The surface in question is a mostly helical patch, with a little adjoining loop, on a dithiol-disulfide isomerase from Lacticaseibacillus. The binder is a nanobody of 122 residues, with binding loops CDR1, CDR2 and CDR3. All structures and binding outcomes here are predictions, with no experimental measurements behind them.

Target sequence: MFLFVNPLGAQCRQAEAAVFRLQQESRQKVDLHVAMLLNFQVITDILTHHHQDPKDLNLRNLVNDAAYQVALDFKAAQLQGNQKARQLLLGEQEMFNDGNFTYDPAFAMALVSGYHLNQAAFLDDRQRLATTRCLDSDQHMAQEMGVTQAPDVVVFDTASLDAGVKLGNTRNYQRLKAVCEKLAEPTSPSMLHVL

Starting nanobody: QVQLQESGGGSVQPGGSLTLSCAASGYTDSIISIGWFRQAPGKENEGVAAILWAVGRPTYADSVKGRFTISRDNAKDTVYLRMNSLKPEDTAIYYCASLNMPPITEEFVDYWGQGTQVTVSS

Predicted complex (target, then binder):
């Protein structure tokens, strides 16, 4: 299962909640990949969601910087565990609820400490070329799956190698659960996986 | 799993103060936020206040801003709701809840406490 999110979390909260609930409650193992979507349309959608001018260059630069920093933080934190990275992401998204798009490194580091991540490793890892390549990989996967906006959910059965089911902005836990159960039917020795 | 135990409820006159406590136990590293909900007689459940677990950042409903304070004891897995300038409208059963997302809404609740009664009577 792939969950494409904007790094600032604006419109993605309900989809995130549905997907994370499914992974936690599913009888079958759900391999989840959380992908950071970084494109021109994501910046526009964030500003529009907050009722701000999407043509304001200063606001666009603030949003772009904040989104990139949050995305780097997420990928760096994944090296210490997916649950810790998810906790960091959800906490960092609280910086931007009021439409102030200033990234606060002190708040980010407080979350890193509070979730017991190794701070020195985190700071080193977020500067590595491998971390930047993980973000580039998320953009390539979005292109391959036809994902242009966030949130988007793509589910597929890895054993069949068939094309995934694209669910779009799903907020409905029961619909998401039904699709995953159908793909994981007992006639298939399959599980959903994360690239 | 997370278990939540509320305490500190009771009766008070208008303008009085109470402090509620919520002790969290079990797998508390999974908590994103802890908050308080209340249900008054004949009313829907209402989010009151929440705290972002890792950093202690509070949020409040407009109806309680400036009167209520939520805090976390960093040495204990305990959240406090200090309620000042209490009004008869604050009469409700108060529930501690752990949330899997920062916004204080029932949709995001993982675990509920048993509830504690607060009564403000003139």
């Amino acid at each position: 299962m792939f969950l494409f999110v904007n790094p600032l979390g604006a419109q993605c909260r309900q989809a995130e909640a549905a997907v994370f609930r499914l992974q936690q409650e599913s009888r079958q193992k759900v391999d989840l990949h959380v992908a950071m979507l970084l494109n021109f349309q994501v910046i526009t959608d964030i500003l529009t969601h907050h009722h701000q001018d999407p043509k304001d260059l200063n606001l666009r630069n603030l949003v772009n910087d904040a989104a990139y920093q949050v995305a780097l933080d997420f990928k760096a934190a994944q090296l210490q565990g997916n649950q810790k990275a998810r906790q960091l992401l959800l906490g960092e998204q609280e910086m931007f609820n009021d439409g102030n798009f200033t990234y606060d490194p002190a708040f980010a580091m407080a979350l890193v400490s509070g979730y017991h991540l190794n701070q020195a490793a985190f700071l080193d890892d977020r500067q590595r070329l491998a971390t930047t390549r993980c973000l580039d990989s998320d953009q390539h996967m979005a292109q391959e799956m036809g994902v242009t906006q966030a949130p988007d959910v793509v589910v597929f059965d890895t054993a069949s190698l068939d094309a995934g089911v694209k669910l779009g902005n799903t907020r409905n836990y029961q619909r998401l659960k039904a699709v995953c159960e159908k793909l994981a039917e007992p006639t298939s020795p399959s599980m959903l996986h994360v690239l | 799993q997370v278990q939540l135990q509320e305490s500190g409820g009771g009766s008070v006159q208008p303008g009085g103060s109470l402090t509620l406590s919520c002790a969290a136990s079990g797998y508390t590293d999974s908590i994103i936020s802890i908050g308080w909900f209340r249900q008054a007689p004949g009313k829907e459940n209402e989010g009151v206040a929440a705290i972002l677990w890792a950093v202690g950042r509070p949020t409040y409903a407009d109806s309680v801003k400036g009167r209520f304070t939520i805090s976390r004891d960093n040495a204990k897995d305990t959240v406090y709701l200090r309620m000042n300038s209490l009004k008869p409208e604050d009469t409700a059963i108060y529930y501690c809840a752990s949330l899997n997302m920062p916004p204080i809404t029932e949709e995001f609740v993982d675990y509920w406490g048993q509830g504690t009664q607060v009564t403000v009577s003139s």

Numbering runs sequentially along each chain and follows no antibody scheme. Each round edits the reference, the best design so far, and is judged against it.

Round 1 makes Y27F+F108L, in CDR1 and CDR3, and the predicted outcome is a less stable complex. The pair removes a hydroxyl from one loop and an aromatic ring from the other. Neither the start nor the variant can be placed reliably on the target, so no contacts explain the decline. The start remains the reference.

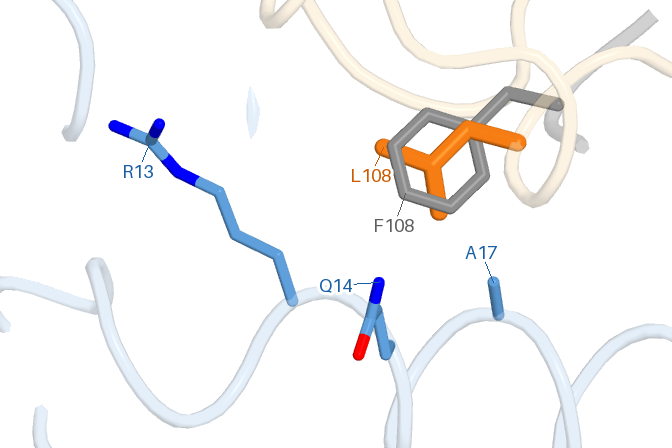
F108L is shown with target R13, Q14 and A17, with the old side chain in gray, the new one in orange and target residues in blue. Throughout, dashed lines are the polar contacts of just the one model drawn; some don't hold up in repeat predictions, and the text doesn't count them.

In round 2, the M101L change in CDR3 is predicted to hurt binding. Leucine keeps the hydrophobic character of methionine but is shorter and branched. With the binding mode still uncertain, the loss cannot be traced to a contact, and M101 stays.

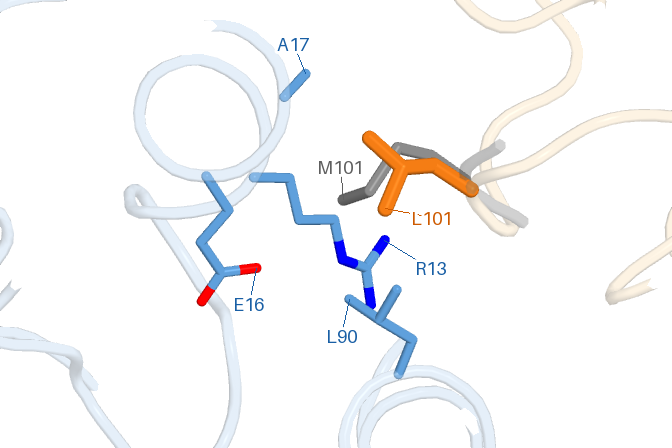
M101L is shown with target R13, E16, A17 and L90.

Carrying E107L in CDR3, the round 3 design is expected to bind more weakly than the reference. A negative charge gives way to a hydrophobic side chain, but again there is no dependable model of the interface to interpret. The edit is dropped.

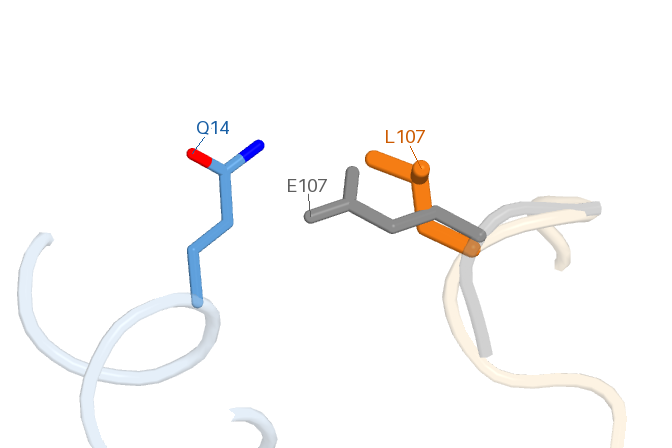
E107L is shown with target Q14.

Round 4 makes I32L in CDR1, which is computed to stabilize the complex. The nanobody now has a well-defined position: L32 rests against target Q87 and L90 and makes a backbone hydrogen bond to target Y115. The two residues are isomers, so the likely cause is shape, with the branch fitting better one carbon farther from the backbone. This design becomes the reference.

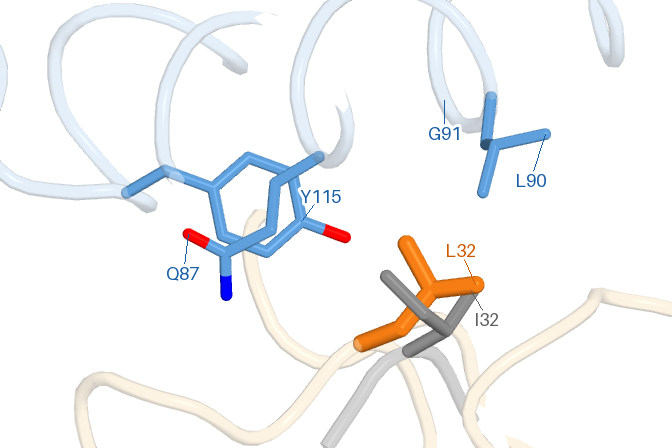
I32L is shown with target Q87, L90, G91 and Y115.

In round 5, the N100Y+P102L change in CDR3 helps predicted binding. N100 only grazes target R86 and L90, whereas Y100 lies against target A17, whose small side chain can leave room for a ring. P102 contacts target R13 and E94; L102 keeps the E94 contact and makes a backbone hydrogen bond to R13.

Elsewhere, binder D29 gains a salt bridge to target K84, and binder S30 a backbone hydrogen bond to target Q87. Binder F108 settles against target R13 as binder P103 loses its packing there. Neither edit can be credited alone, and both enter the reference.

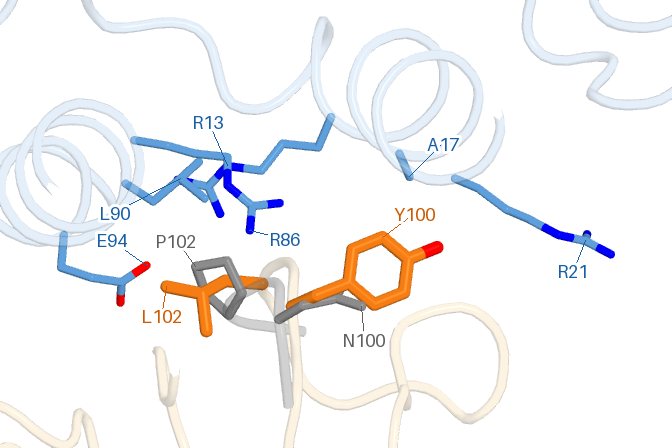
N100Y+P102L is shown with target R13, A17, R21, R86, L90 and E94.

With L32I in CDR1, the round 6 design is predicted to be a far weaker binder than the reference. In place of leucine's contacts with target Q87, L90 and Y115, there is no reliable binding mode. The reversal agrees with round 4 and shows that the preference persists with an altered CDR3. L32 stays.

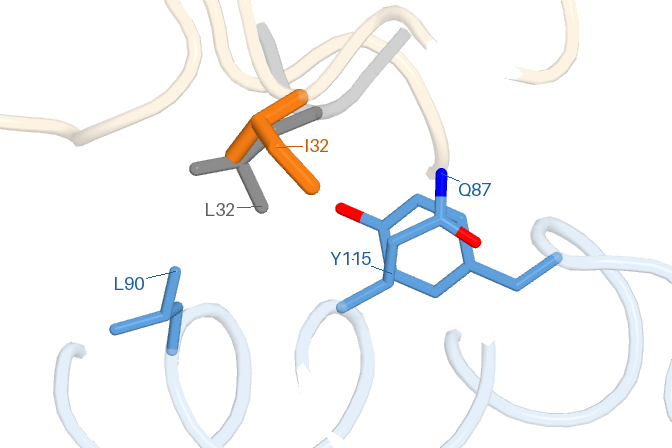
L32I is shown with target Q87, L90 and Y115.

Round 7 makes D29L+Y111N, in CDR1 and CDR3, and the modelled complex is strongly destabilized. In the reference, D29 has a salt bridge to target K84, a hydrogen bond to target H116 and a backbone hydrogen bond to target Q87, while binder Y111 merely brushes target Q24. The variant has no settled placement. Losing the carboxylate beside polar partners is a plausible cause, though the edits are not separated. Both are discarded.

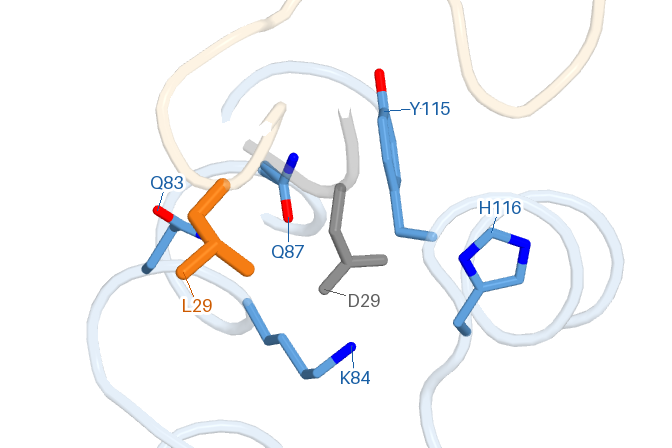
D29L is laid onto the earlier design's pose, with target Q83, K84, Q87, Y115 and H116.

In round 8, the R57K+P103E+T105D change, spanning CDR2 and CDR3, is about neutral for predicted binding. K57 keeps arginine's hydrogen bond to the backbone of target E94 and its contact with target F107, and adds a salt bridge to E94. E103 lies against target R13 and pairs with its charge, where proline hardly reaches it. Binder position 105 makes no lasting contact in either form.

Binder W53 gains contact with target Y115, and binder L102 with target L90. However, binder M101 leaves target E16, and target R13 loses its hydrogen bond with L102 and its packing with binder F108. Gains and losses may cancel, and the reference is unchanged.

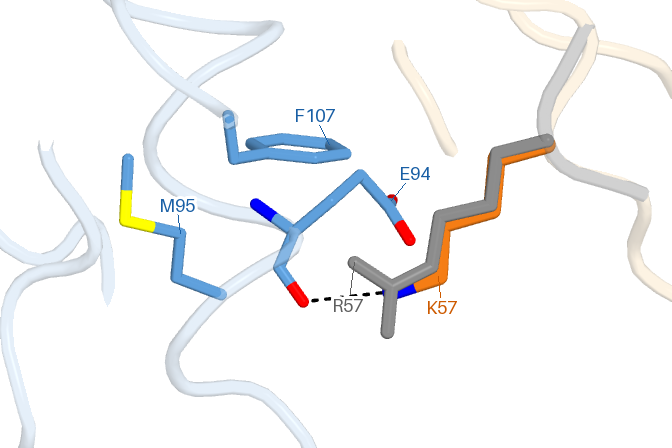
R57K is shown with target E94, M95 and F107.

Carrying S30L+Y100K, in CDR1 and CDR3, the round 9 design is expected to bind far more weakly. In the reference, S30 makes a backbone hydrogen bond to target Q87 and Y100 covers target A17; the variant cannot be positioned with confidence. Leucine may crowd CDR1, or lysine may be a poor partner for alanine's methyl group. Neither edit is kept.

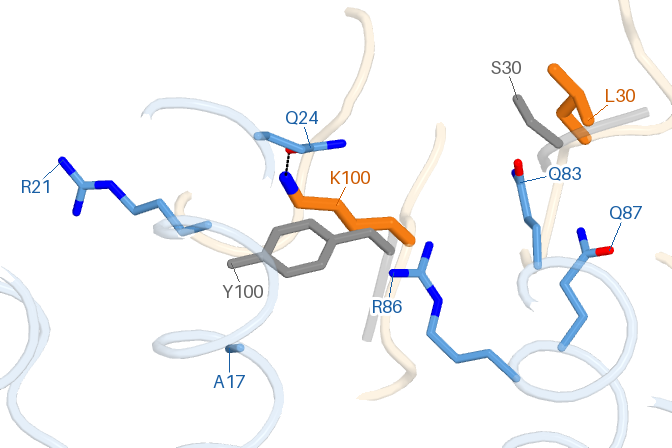
S30L+Y100K is shown with target A17, R21, Q24, Q83, R86 and Q87.

Round 10 makes S30A+R57K+P103E, one edit in each loop, and the predicted outcome is a more stable complex. A30 gives up serine's backbone hydrogen bond and only skims target Q83 and Q87. K57 and E103 again form salt bridges with target E94 and R13, respectively. Binder L52 gains contact with target E94. Binder L102 trades its hydrogen bond to target R13 for packing against R13 and L90, while binder F108 loses its R13 contact.

This design differs from round 8 only in having S30A and lacking T105D, so either difference could matter, and the contacts do not say which. All three edits join the reference.

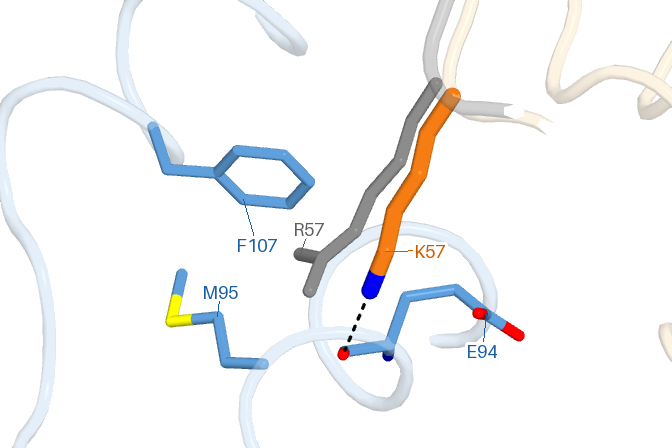
R57K is shown with target E94, M95 and F107.

In round 11, the F108Y change in CDR3 is predicted to help binding. F108 touches target Q14 and A17, while Y108 keeps only A17, and its hydroxyl has no evident partner on the target. Binder Y100, however, gains a hydrogen bond to the backbone of A17, so the benefit may come indirectly from how the loop sits. Y108 is carried forward.

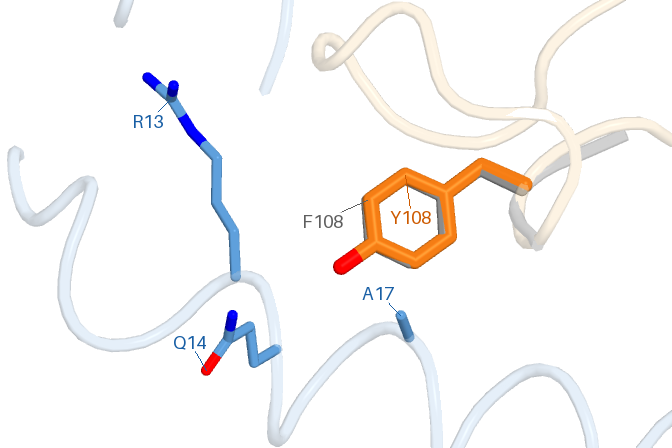
F108Y is shown with target R13, Q14 and A17.

With L52T+L102P, in CDR2 and CDR3, the round 12 design is computed to be a much weaker binder. In the reference, L52 sits against target G91 and E94, and L102 against target R13, L90 and E94. The variant has no trustworthy placement. Threonine is shorter and more polar than leucine, and proline constrains the backbone, so either could disturb the packing around E94. Both leucines stay.

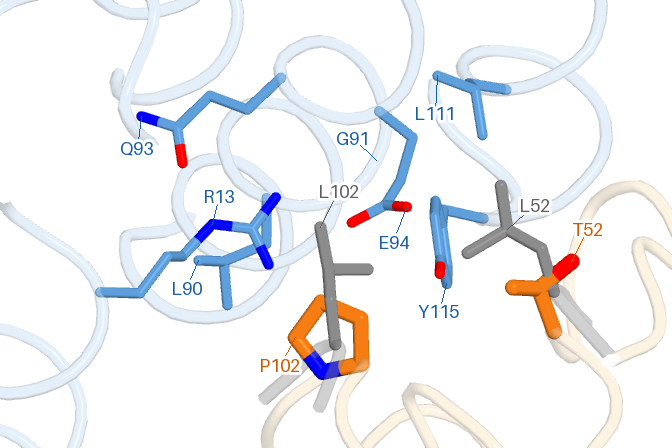
L52T+L102P is shown with target R13, L90, G91, Q93, E94, L111 and Y115.

Round 13 makes V55F in CDR2, which greatly destabilizes the modelled complex. V55 nestles against the hydrophobic target residues F107, A110 and L111, but with phenylalanine the binding mode becomes uncertain. Both side chains are nonpolar, which suggests that the ring is too large for the space. V55 is retained.

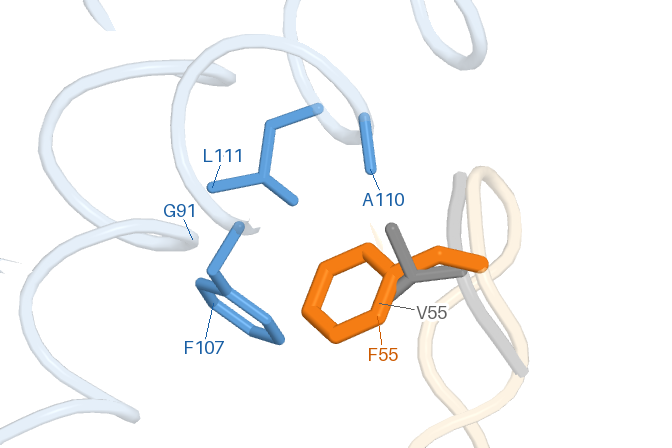
V55F is laid onto the earlier design's pose, with target G91, F107, A110 and L111.

In round 14, the K57R+M101T change, in CDR2 and CDR3, is predicted to hurt binding severely. In the reference, K57 holds target E94, and M101 spans target R13, E16, A17, F20 and L90. The variant yields no dependable interface. Earlier designs sit stably with R57, so suspicion falls on the short, polar threonine, although this round does not isolate it. Both edits are dropped.

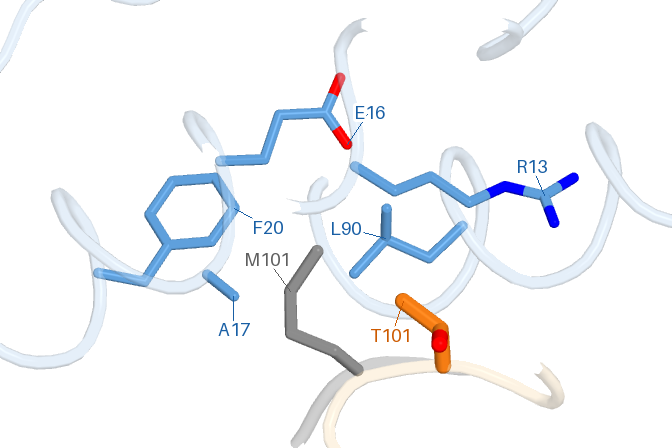
M101T is shown with target R13, E16, A17, F20 and L90.

Carrying M101F in CDR3, the round 15 design is expected to bind far more weakly than the reference. F101 still meets target R13 and L90 but loses E16, A17 and F20. Binder Y100 gives up its packing and hydrogen bond at target A17 and bonds to target Q24 instead, while binder L102 comes off target R13. Together with the leucine and threonine variants, this suggests that the site favors methionine's flexible, unbranched chain. The reference stands.

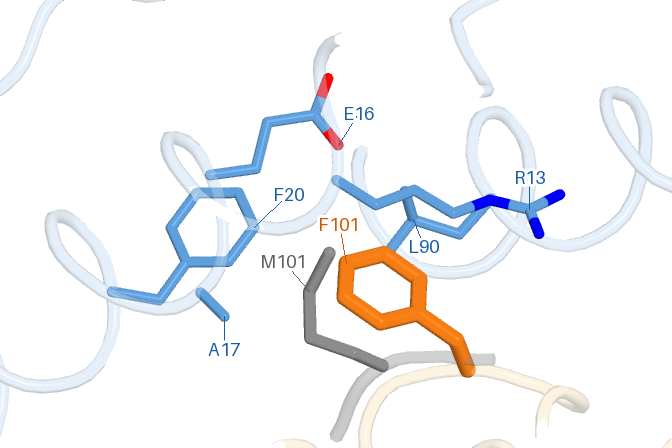
M101F is shown with target R13, E16, A17, F20 and L90.

The best design overall is that of round 11, which carries S30A+I32L+R57K+N100Y+P102L+P103E+F108Y. It is predicted to bind far better than the start, with a confidently modelled interface.

Final nanobody: QVQLQESGGGSVQPGGSLTLSCAASGYTDAILSIGWFRQAPGKENEGVAAILWAVGKPTYADSVKGRFTISRDNAKDTVYLRMNSLKPEDTAIYYCASLYMLEITEEYVDYWGQGTQVTVSS

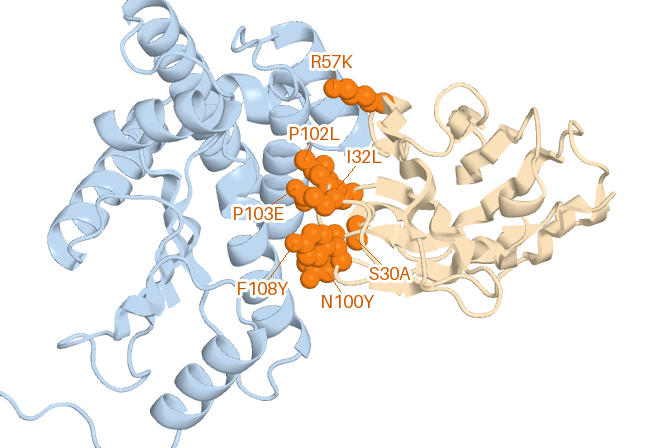
The whole final complex is shown with the target in pale blue, the binder in pale orange and the side chains that differ from the start as orange spheres.

The predictions favor a binder that engages this target with all three loops. In CDR1, the clearest preference is leucine at 32, against target Q87 and L90, accompanied by polar D29 at target H116 and backbone hydrogen bonds from binder D29 and I31 to Q87. In CDR2, L52 covers target G91 and E94, while W53, A54 and a compact V55 cover the largely hydrophobic patch from target F107 to Y115. In CDR3, the models favor methionine at 101, reaching target F20 and L90, with leucine at 102 and tyrosines at 100 and 108, both rings against target A17. Binder K57 and E103 complement the charges of target E94 and R13, although their benefit is never isolated.

The single edits the predictions most strongly disfavor are isoleucine at 32 and phenylalanine at 55 or 101. Replacing binder D29, L52, Y100 or L102 also calls for caution, though that evidence comes from paired edits. At the nonpolar contacts, the predictions favor side chains of closely matched shape over added bulk.